Interviewer: The target is a co-chaperone DjlA N-terminal domain-containing protein from Winogradskyella: MTVALLQHISYLFYAIAKADNTLSMDEYRSLTEILKRHWTSLDEEQIEVITTQFNALQKANRSPESCFDAFIAYVHQHPEEFTKALRTLLLRSANKIAYAFAKMSKNELHYIAKLSLEFKKINT

The starting design is a 64-residue minibinder: NKDEKENKELAKLLKLFVKENDFSKKDRKIALKAIKVIDDNSPKPKKGYRKIREVFDRYLEKQQ

Computed backbone of the complex, before any changes:
Amino acid sequence: MTVALLQHISYLFYAIAKADNTLSMDEYRSLTEILKRHWTSLDEEQIEVITTQFNALQKANRSPESCFDAFIAYVHQHPEEFTKALRTLLLRSANKIAYAFAKMSKNELHYIAKLSLEFKKINT
Amino acid sequence: NKDEKENKELAKLLKLFVKENDFSKKDRKIALKAIKVIDDNSPKPKKGYRKIREVFDRYLEKQQ
Repeated sequence: MTVALLQHISYLFYAIAKADNTLSMDEYRSLTEILKRHWTSLDEEQIEVITTQFNALQKANRSPESCFDAFIAYVHQHPEEFTKALRTLLLRSANKIAYAFAKMSKNELHYIAKLSLEFKKINT
Repeated sequence: NKDEKENKELAKLLKLFVKENDFSKKDRKIALKAIKVIDDNSPKPKKGYRKIREVFDRYLEKQQ
């Protein structure tokens, strides 16, 4: 995976994690656990690209909507990078992040449903 | 109000999501009932959110 792809994956994960405007150190720890457990093809350097970008977005207090839109724009600019395997892994990871951070948020449901529908658009 | 508009938009999006994905017959029925709770802007739309989240979790765990 390219650095650009890994950085844009960070936009998606940040948007999901920040959807309720609450993000803590426990949530950051949960992200690294999800990456290590489910993203087994990534080495430590690639995981660090994701976590470094995630932390930069948090420090900048980027809006979750702008980051989600940036990720979706990248998907449409580079549809060949989003294989069925990667789309499946991204949807599962987004759901696990939403589950780990969610209390009763409609925003996370919105992002996950939108993500699934946008992936269907490029699959055709 | 703002919450009512957002629930209408979410319900519309979730209906399309259910249409475009291969849920089991049982989970499709559960999801559509939960979407109706959200779409009707009932006093307790959070029960609808929780049910949809349970369906998402089951469906996305089966994707492999």

Where do they meet?

Designer: At a mostly helical site between target residues 84 and 120, so any residue numbered 64 or below here is the binder's. Binder helix 1 lies along the target's K106, H110, A113 and L117, while helix 3 runs past M104, L109, I112, N95 and L91. The structures, and every verdict on binding, are computed rather than measured.

Interviewer: What does L16E+F17M do in helix 1?

Designer: The variant is a better predicted binder and becomes the current lead. Both positions keep their target partners, L117 for residue 16, and A113 and S116 for residue 17. Contacts shift in helix 3, where F56 trades the target's L109 for L91 and R53 loses its salt bridge to E108. Nothing here clearly explains the gain, and neither mutation can take the credit alone.

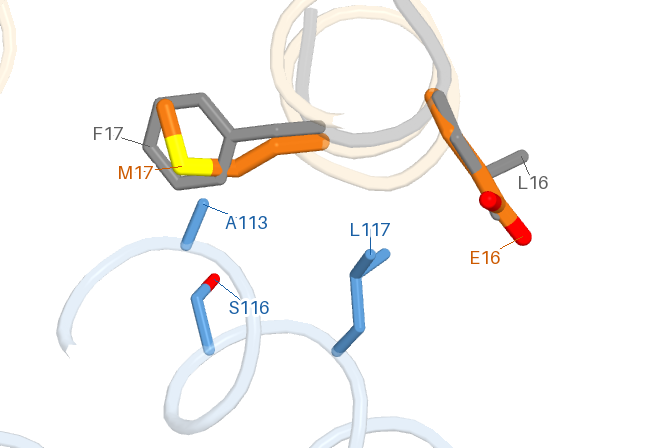
L16E+F17M beside target A113, S116 and L117, with old side chains in gray, new ones in orange and target residues in blue. Throughout, dashed lines are the polar contacts of just the one model drawn; the text follows the consensus of the predictions, so the two can differ.

Interviewer: And I52V, in helix 3?

Designer: It is predicted to be neutral, so the current lead stands. Valine is a carbon shorter than isoleucine but still rests against the target's L109, which may be all this position needs.

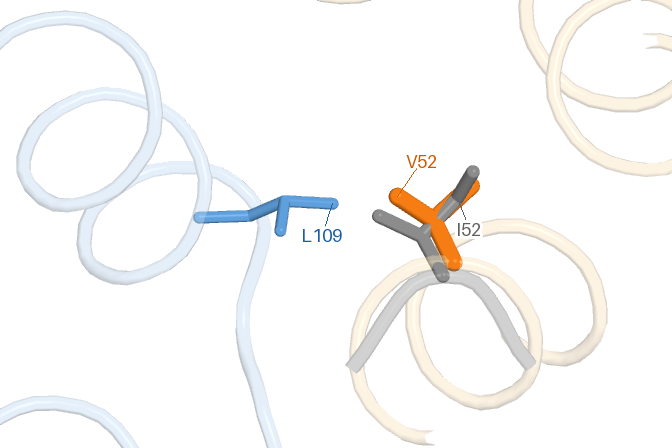
I52V beside target L109.

Interviewer: What about R53F?

Designer: Predicted affinity rises, and the mutation joins the current lead. Arginine lies against the target's Y99 and M104, with a backbone hydrogen bond to N95. Phenylalanine keeps all that and also reaches A98, E108, L109 and I112. This patch is largely nonpolar, so a flat hydrophobic ring probably fills it better than a flexible charged chain. Nearby, the binder's D57 gains a salt bridge to the target's R92.

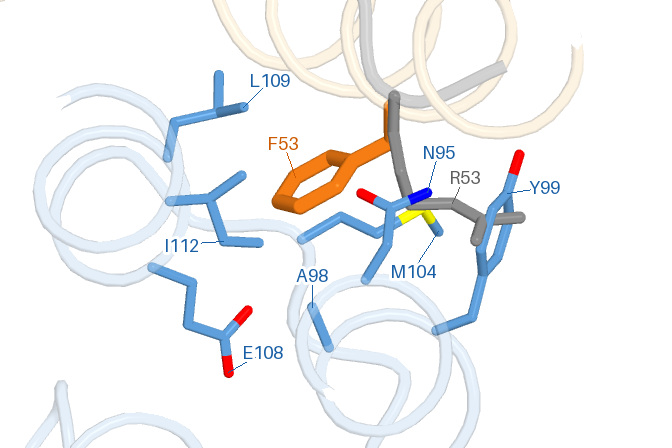
R53F among target N95, A98, Y99, M104, E108, L109 and I112.

Interviewer: How does L10W+F56L fare?

Designer: It is a far poorer predicted binder and is dropped. L10 nestles against the target's K106, L109 and H110, whereas tryptophan misses L109. F56 presses on the target's L91 and I112, whereas leucine only grazes N95, L109 and I112. Both helices seem to lose hydrophobic contact, but the pair doesn't show which loss matters more.

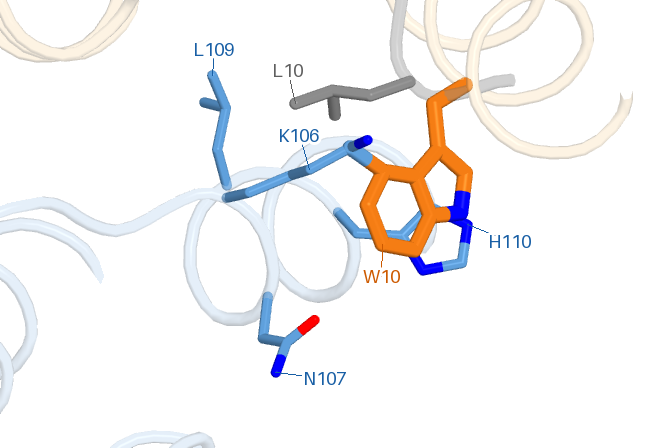
L10W with target K106, N107, L109 and H110.

Interviewer: What happens with E16Q?

Designer: Predicted affinity holds steady, and E16 stays. Glutamate and glutamine both lean on the target's L117, which suggests that the negative charge matters little here.

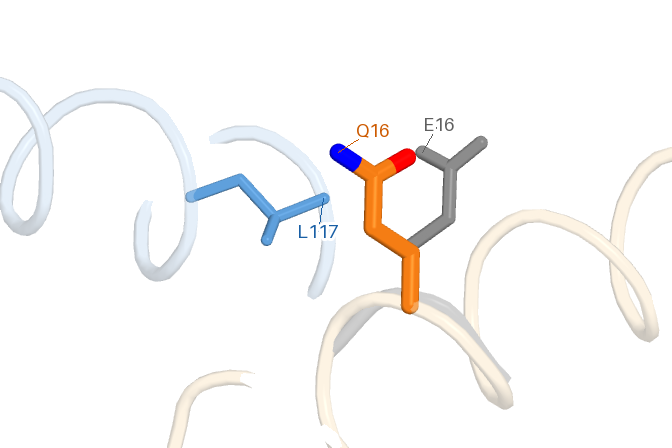
E16Q next to target L117.

Interviewer: And L60E?

Designer: That is predicted to be deleterious, so L60 is kept. Leucine covers the target's L91 and R92, while glutamate touches only L91. One might expect it to pair with the arginine, but no such salt bridge appears, and the binder's D57 and E61 lose their own contacts with R92. A nonpolar side chain seems to suit this spot better.

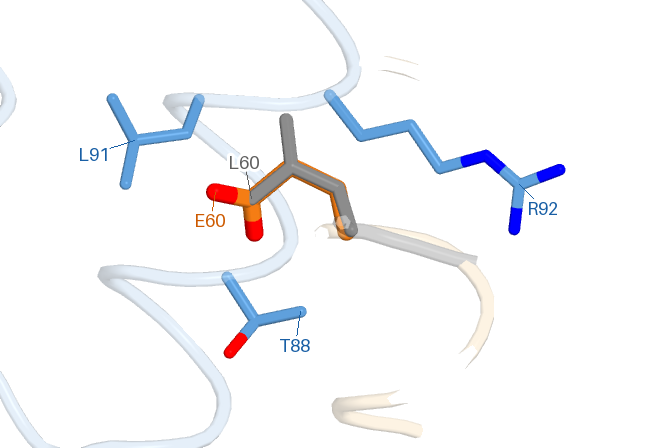
L60E near target T88, L91 and R92.

Interviewer: What does K46R do?

Designer: It is predicted to be neutral and isn't carried forward. Lysine just brushes the target loop at A102, K103 and M104, and arginine makes a hydrogen bond to the K103 backbone. At the edge of an interface, such a bond may do little more than replace one to water.

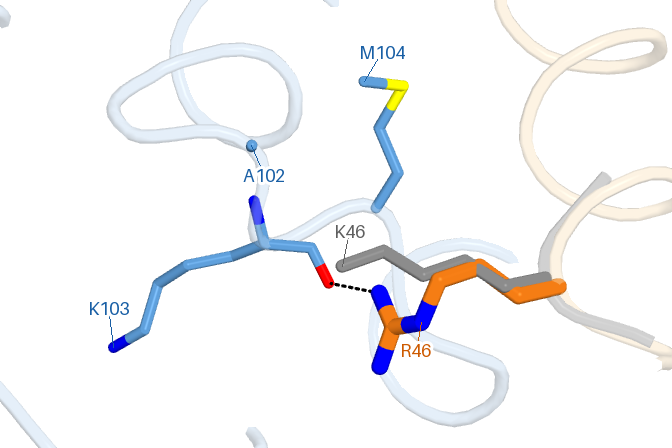
K46R alongside target A102, K103 and M104.

Interviewer: How about D3N+L14M?

Designer: Predicted affinity is about the same, and the current lead is unchanged. At binder position 3, a salt bridge to the target's K106 becomes a hydrogen bond. At 14, methionine settles onto the target's L109, which leucine hardly reaches. A small loss and a small gain could be cancelling, or neither may matter.

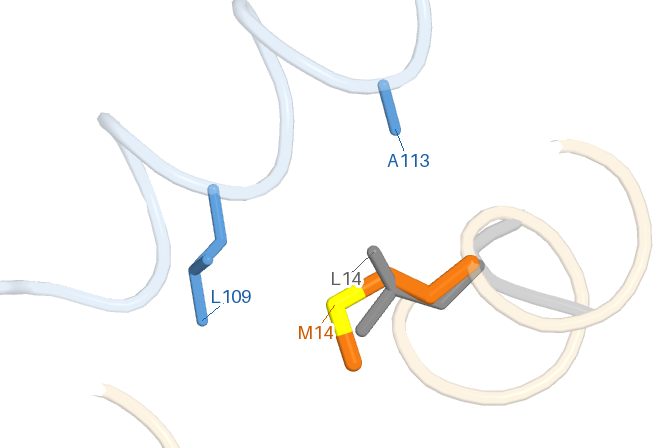
L14M with target L109 and A113.

Interviewer: What is the effect of F56H?

Designer: Predicted affinity falls steeply, so F56 remains. Phenylalanine sits firmly on the target's L91 and I112, but histidine makes only glancing contact with them and with N95 and S116. The binder's F53 also loses its backbone hydrogen bond to N95. The smaller, more polar ring probably can't cover this hydrophobic surface.

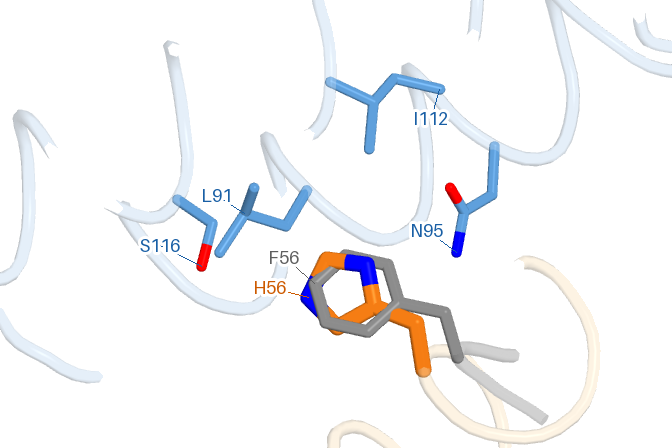
F56H among target L91, N95, I112 and S116.

Interviewer: And L10E?

Designer: The variant is a much poorer predicted binder and is set aside. Glutamate keeps the target's K106 and H110 as neighbours and adds a hydrogen bond to H110, but it loses L109, as tryptophan does. The salt bridge from the binder's D3 to K106 goes too. I infer that a new polar bond can't make up for leucine's nonpolar fit.

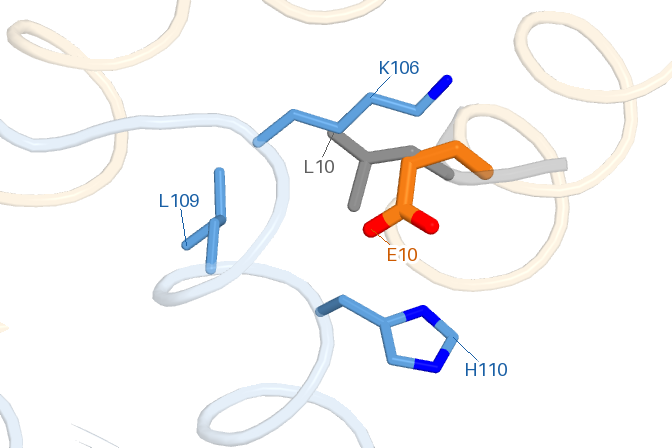
L10E beside target K106, L109 and H110.

Interviewer: What comes of L13Y+N21H?

Designer: Together they are predicted to be neutral, and neither is adopted. L13 spans the target's H110, A113, K114 and L117, while tyrosine keeps only H110 and K114. In the binder's loop, histidine replaces the hydrogen bond from N21 to S116 with packing against the target's S116 and K120. The effects may offset each other, though they can't be separated here.

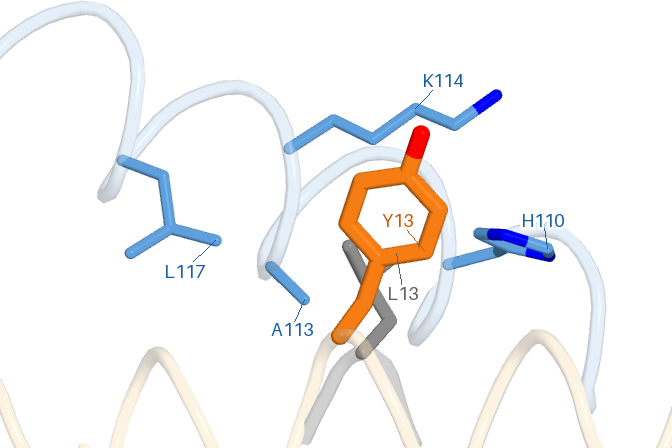
L13Y with target H110, A113, K114 and L117.

Interviewer: And M17L+Y49I?

Designer: Predicted affinity falls, so the current lead keeps M17 and Y49. Leucine at 17 holds on to the target's A113 but not S116. Isoleucine at 49 retains K106 and L109 but not S105. Each has a shorter reach than the residue it replaces, and either or both could be responsible.

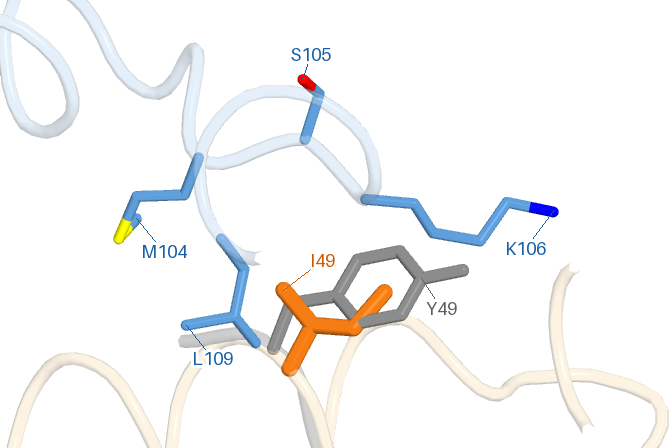
Y49I near target M104, S105, K106 and L109.

Interviewer: How does L10K+F56Y compare with the current lead?

Designer: It is predicted to be strongly deleterious and is discarded. Lysine at 10 gains a hydrogen bond to the target's N107 but gives up L109. It also puts a positive charge beside the target's K106, which loses its salt bridges to the binder's D3 and E6. Tyrosine at 56 keeps L91 and I112, adds N95 and hydrogen bonds to S116. The contacts point toward position 10, but this pair alone can't settle it.

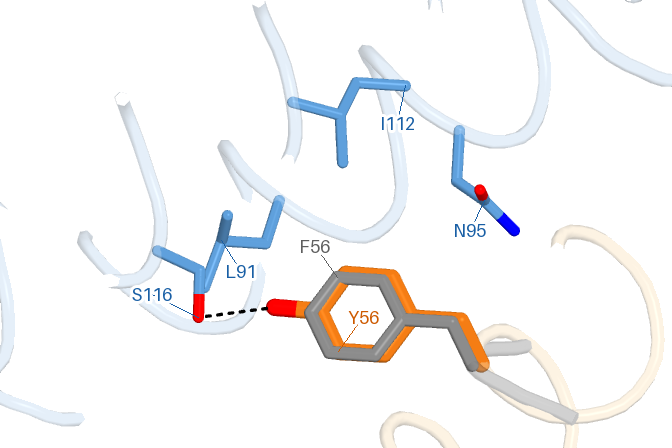
F56Y, from L10K+F56Y, with target L91, N95, I112 and S116.

Interviewer: What about F56Y by itself?

Designer: Predicted affinity is essentially unchanged, and the current lead keeps F56. Tyrosine stays on the target's I112, loses L91 and forms a hydrogen bond to S116. Since that is tolerated, L10K is the likely cause of the previous variant's fall.

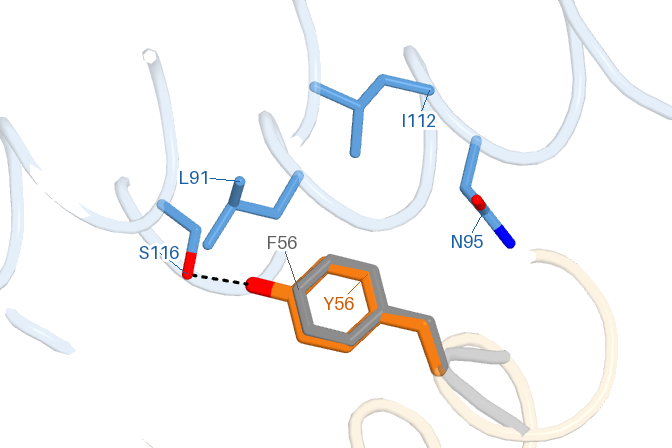
F56Y alone, with target L91, N95, I112 and S116.

Interviewer: What does L13F+E20D give?

Designer: A far poorer predicted binder, which is not kept. Phenylalanine at 13 loses the target's A113 but retains H110, K114 and L117. Residue 20 moves from the target's L117 to K120, gaining a backbone hydrogen bond. The contacts don't explain so large a fall. The neutral L13Y+N21H variant also loses A113, so I can't simply blame a ring at 13.

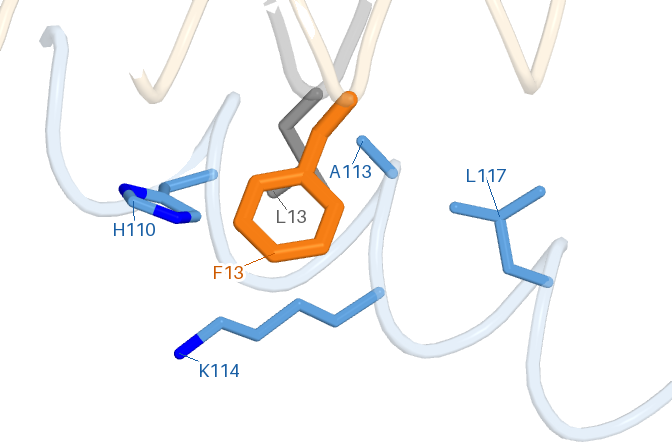
L13F beside target H110, A113, K114 and L117.

Interviewer: And R50K+E61K?

Designer: The pair is predicted to be neutral, leaving the current lead as it is. Lysine at 50 lies on the target's M104, as arginine does. Lysine at 61 still touches the target's R92, now with like charges close together. Flexible side chains and surrounding water may soften that repulsion.

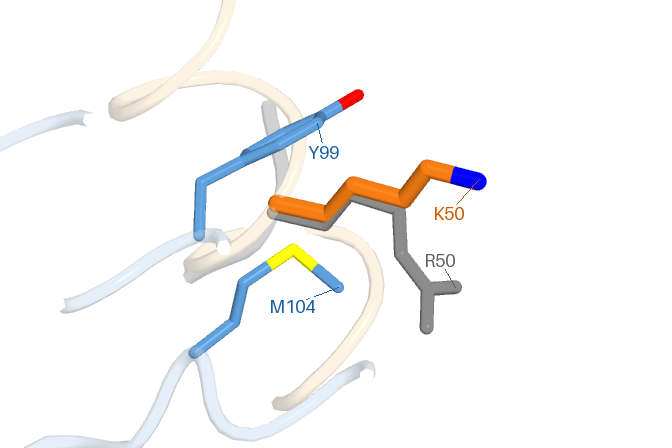
R50K near target Y99 and M104.

Interviewer: Which design is best overall?

Designer: The one carrying L16E+F17M+R53F. It is a far better predicted binder than the start, and its interface is modelled with confidence.

Its sequence is: NKDEKENKELAKLLKEMVKENDFSKKDRKIALKAIKVIDDNSPKPKKGYRKIFEVFDRYLEKQQ

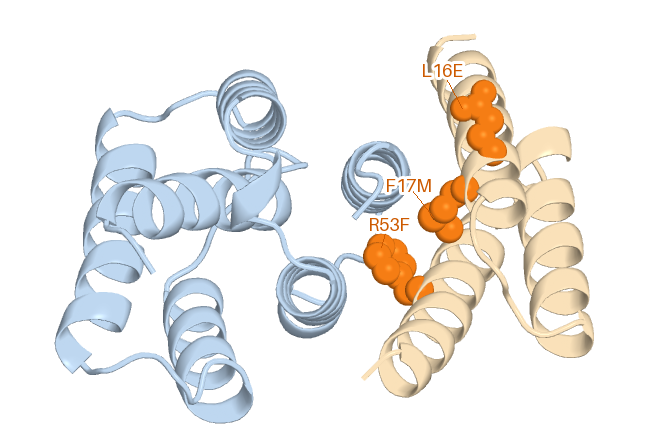
The whole final complex, with the target in pale blue, the binder in pale orange and the L16E+F17M+R53F side chains as orange spheres.

Interviewer: So what does this target want from a binder?

Designer: The predictions favor well-fitted hydrophobic side chains on both contacting helices. On helix 3, that means phenylalanine at 53 for the target's patch around Y99, M104, L109 and I112, phenylalanine or tyrosine at 56 against I112, and leucine at 60 over L91 and R92. On helix 1, they favor leucine at 10, reaching the target's L109. L13, M17, E20 and Y49 are sensible to keep, though the evidence for them comes only from paired mutations.

There is predicted room for conservative swaps at binder positions 16, 46 and 52, and probably for some change at 3, 14, 50 and 61. The predictions disfavor charge at 10, glutamate at 60 and histidine at 56, as well as tryptophan at 10 combined with leucine at 56. Above all, they favor keeping nonpolar packing over trading it for a new hydrogen bond.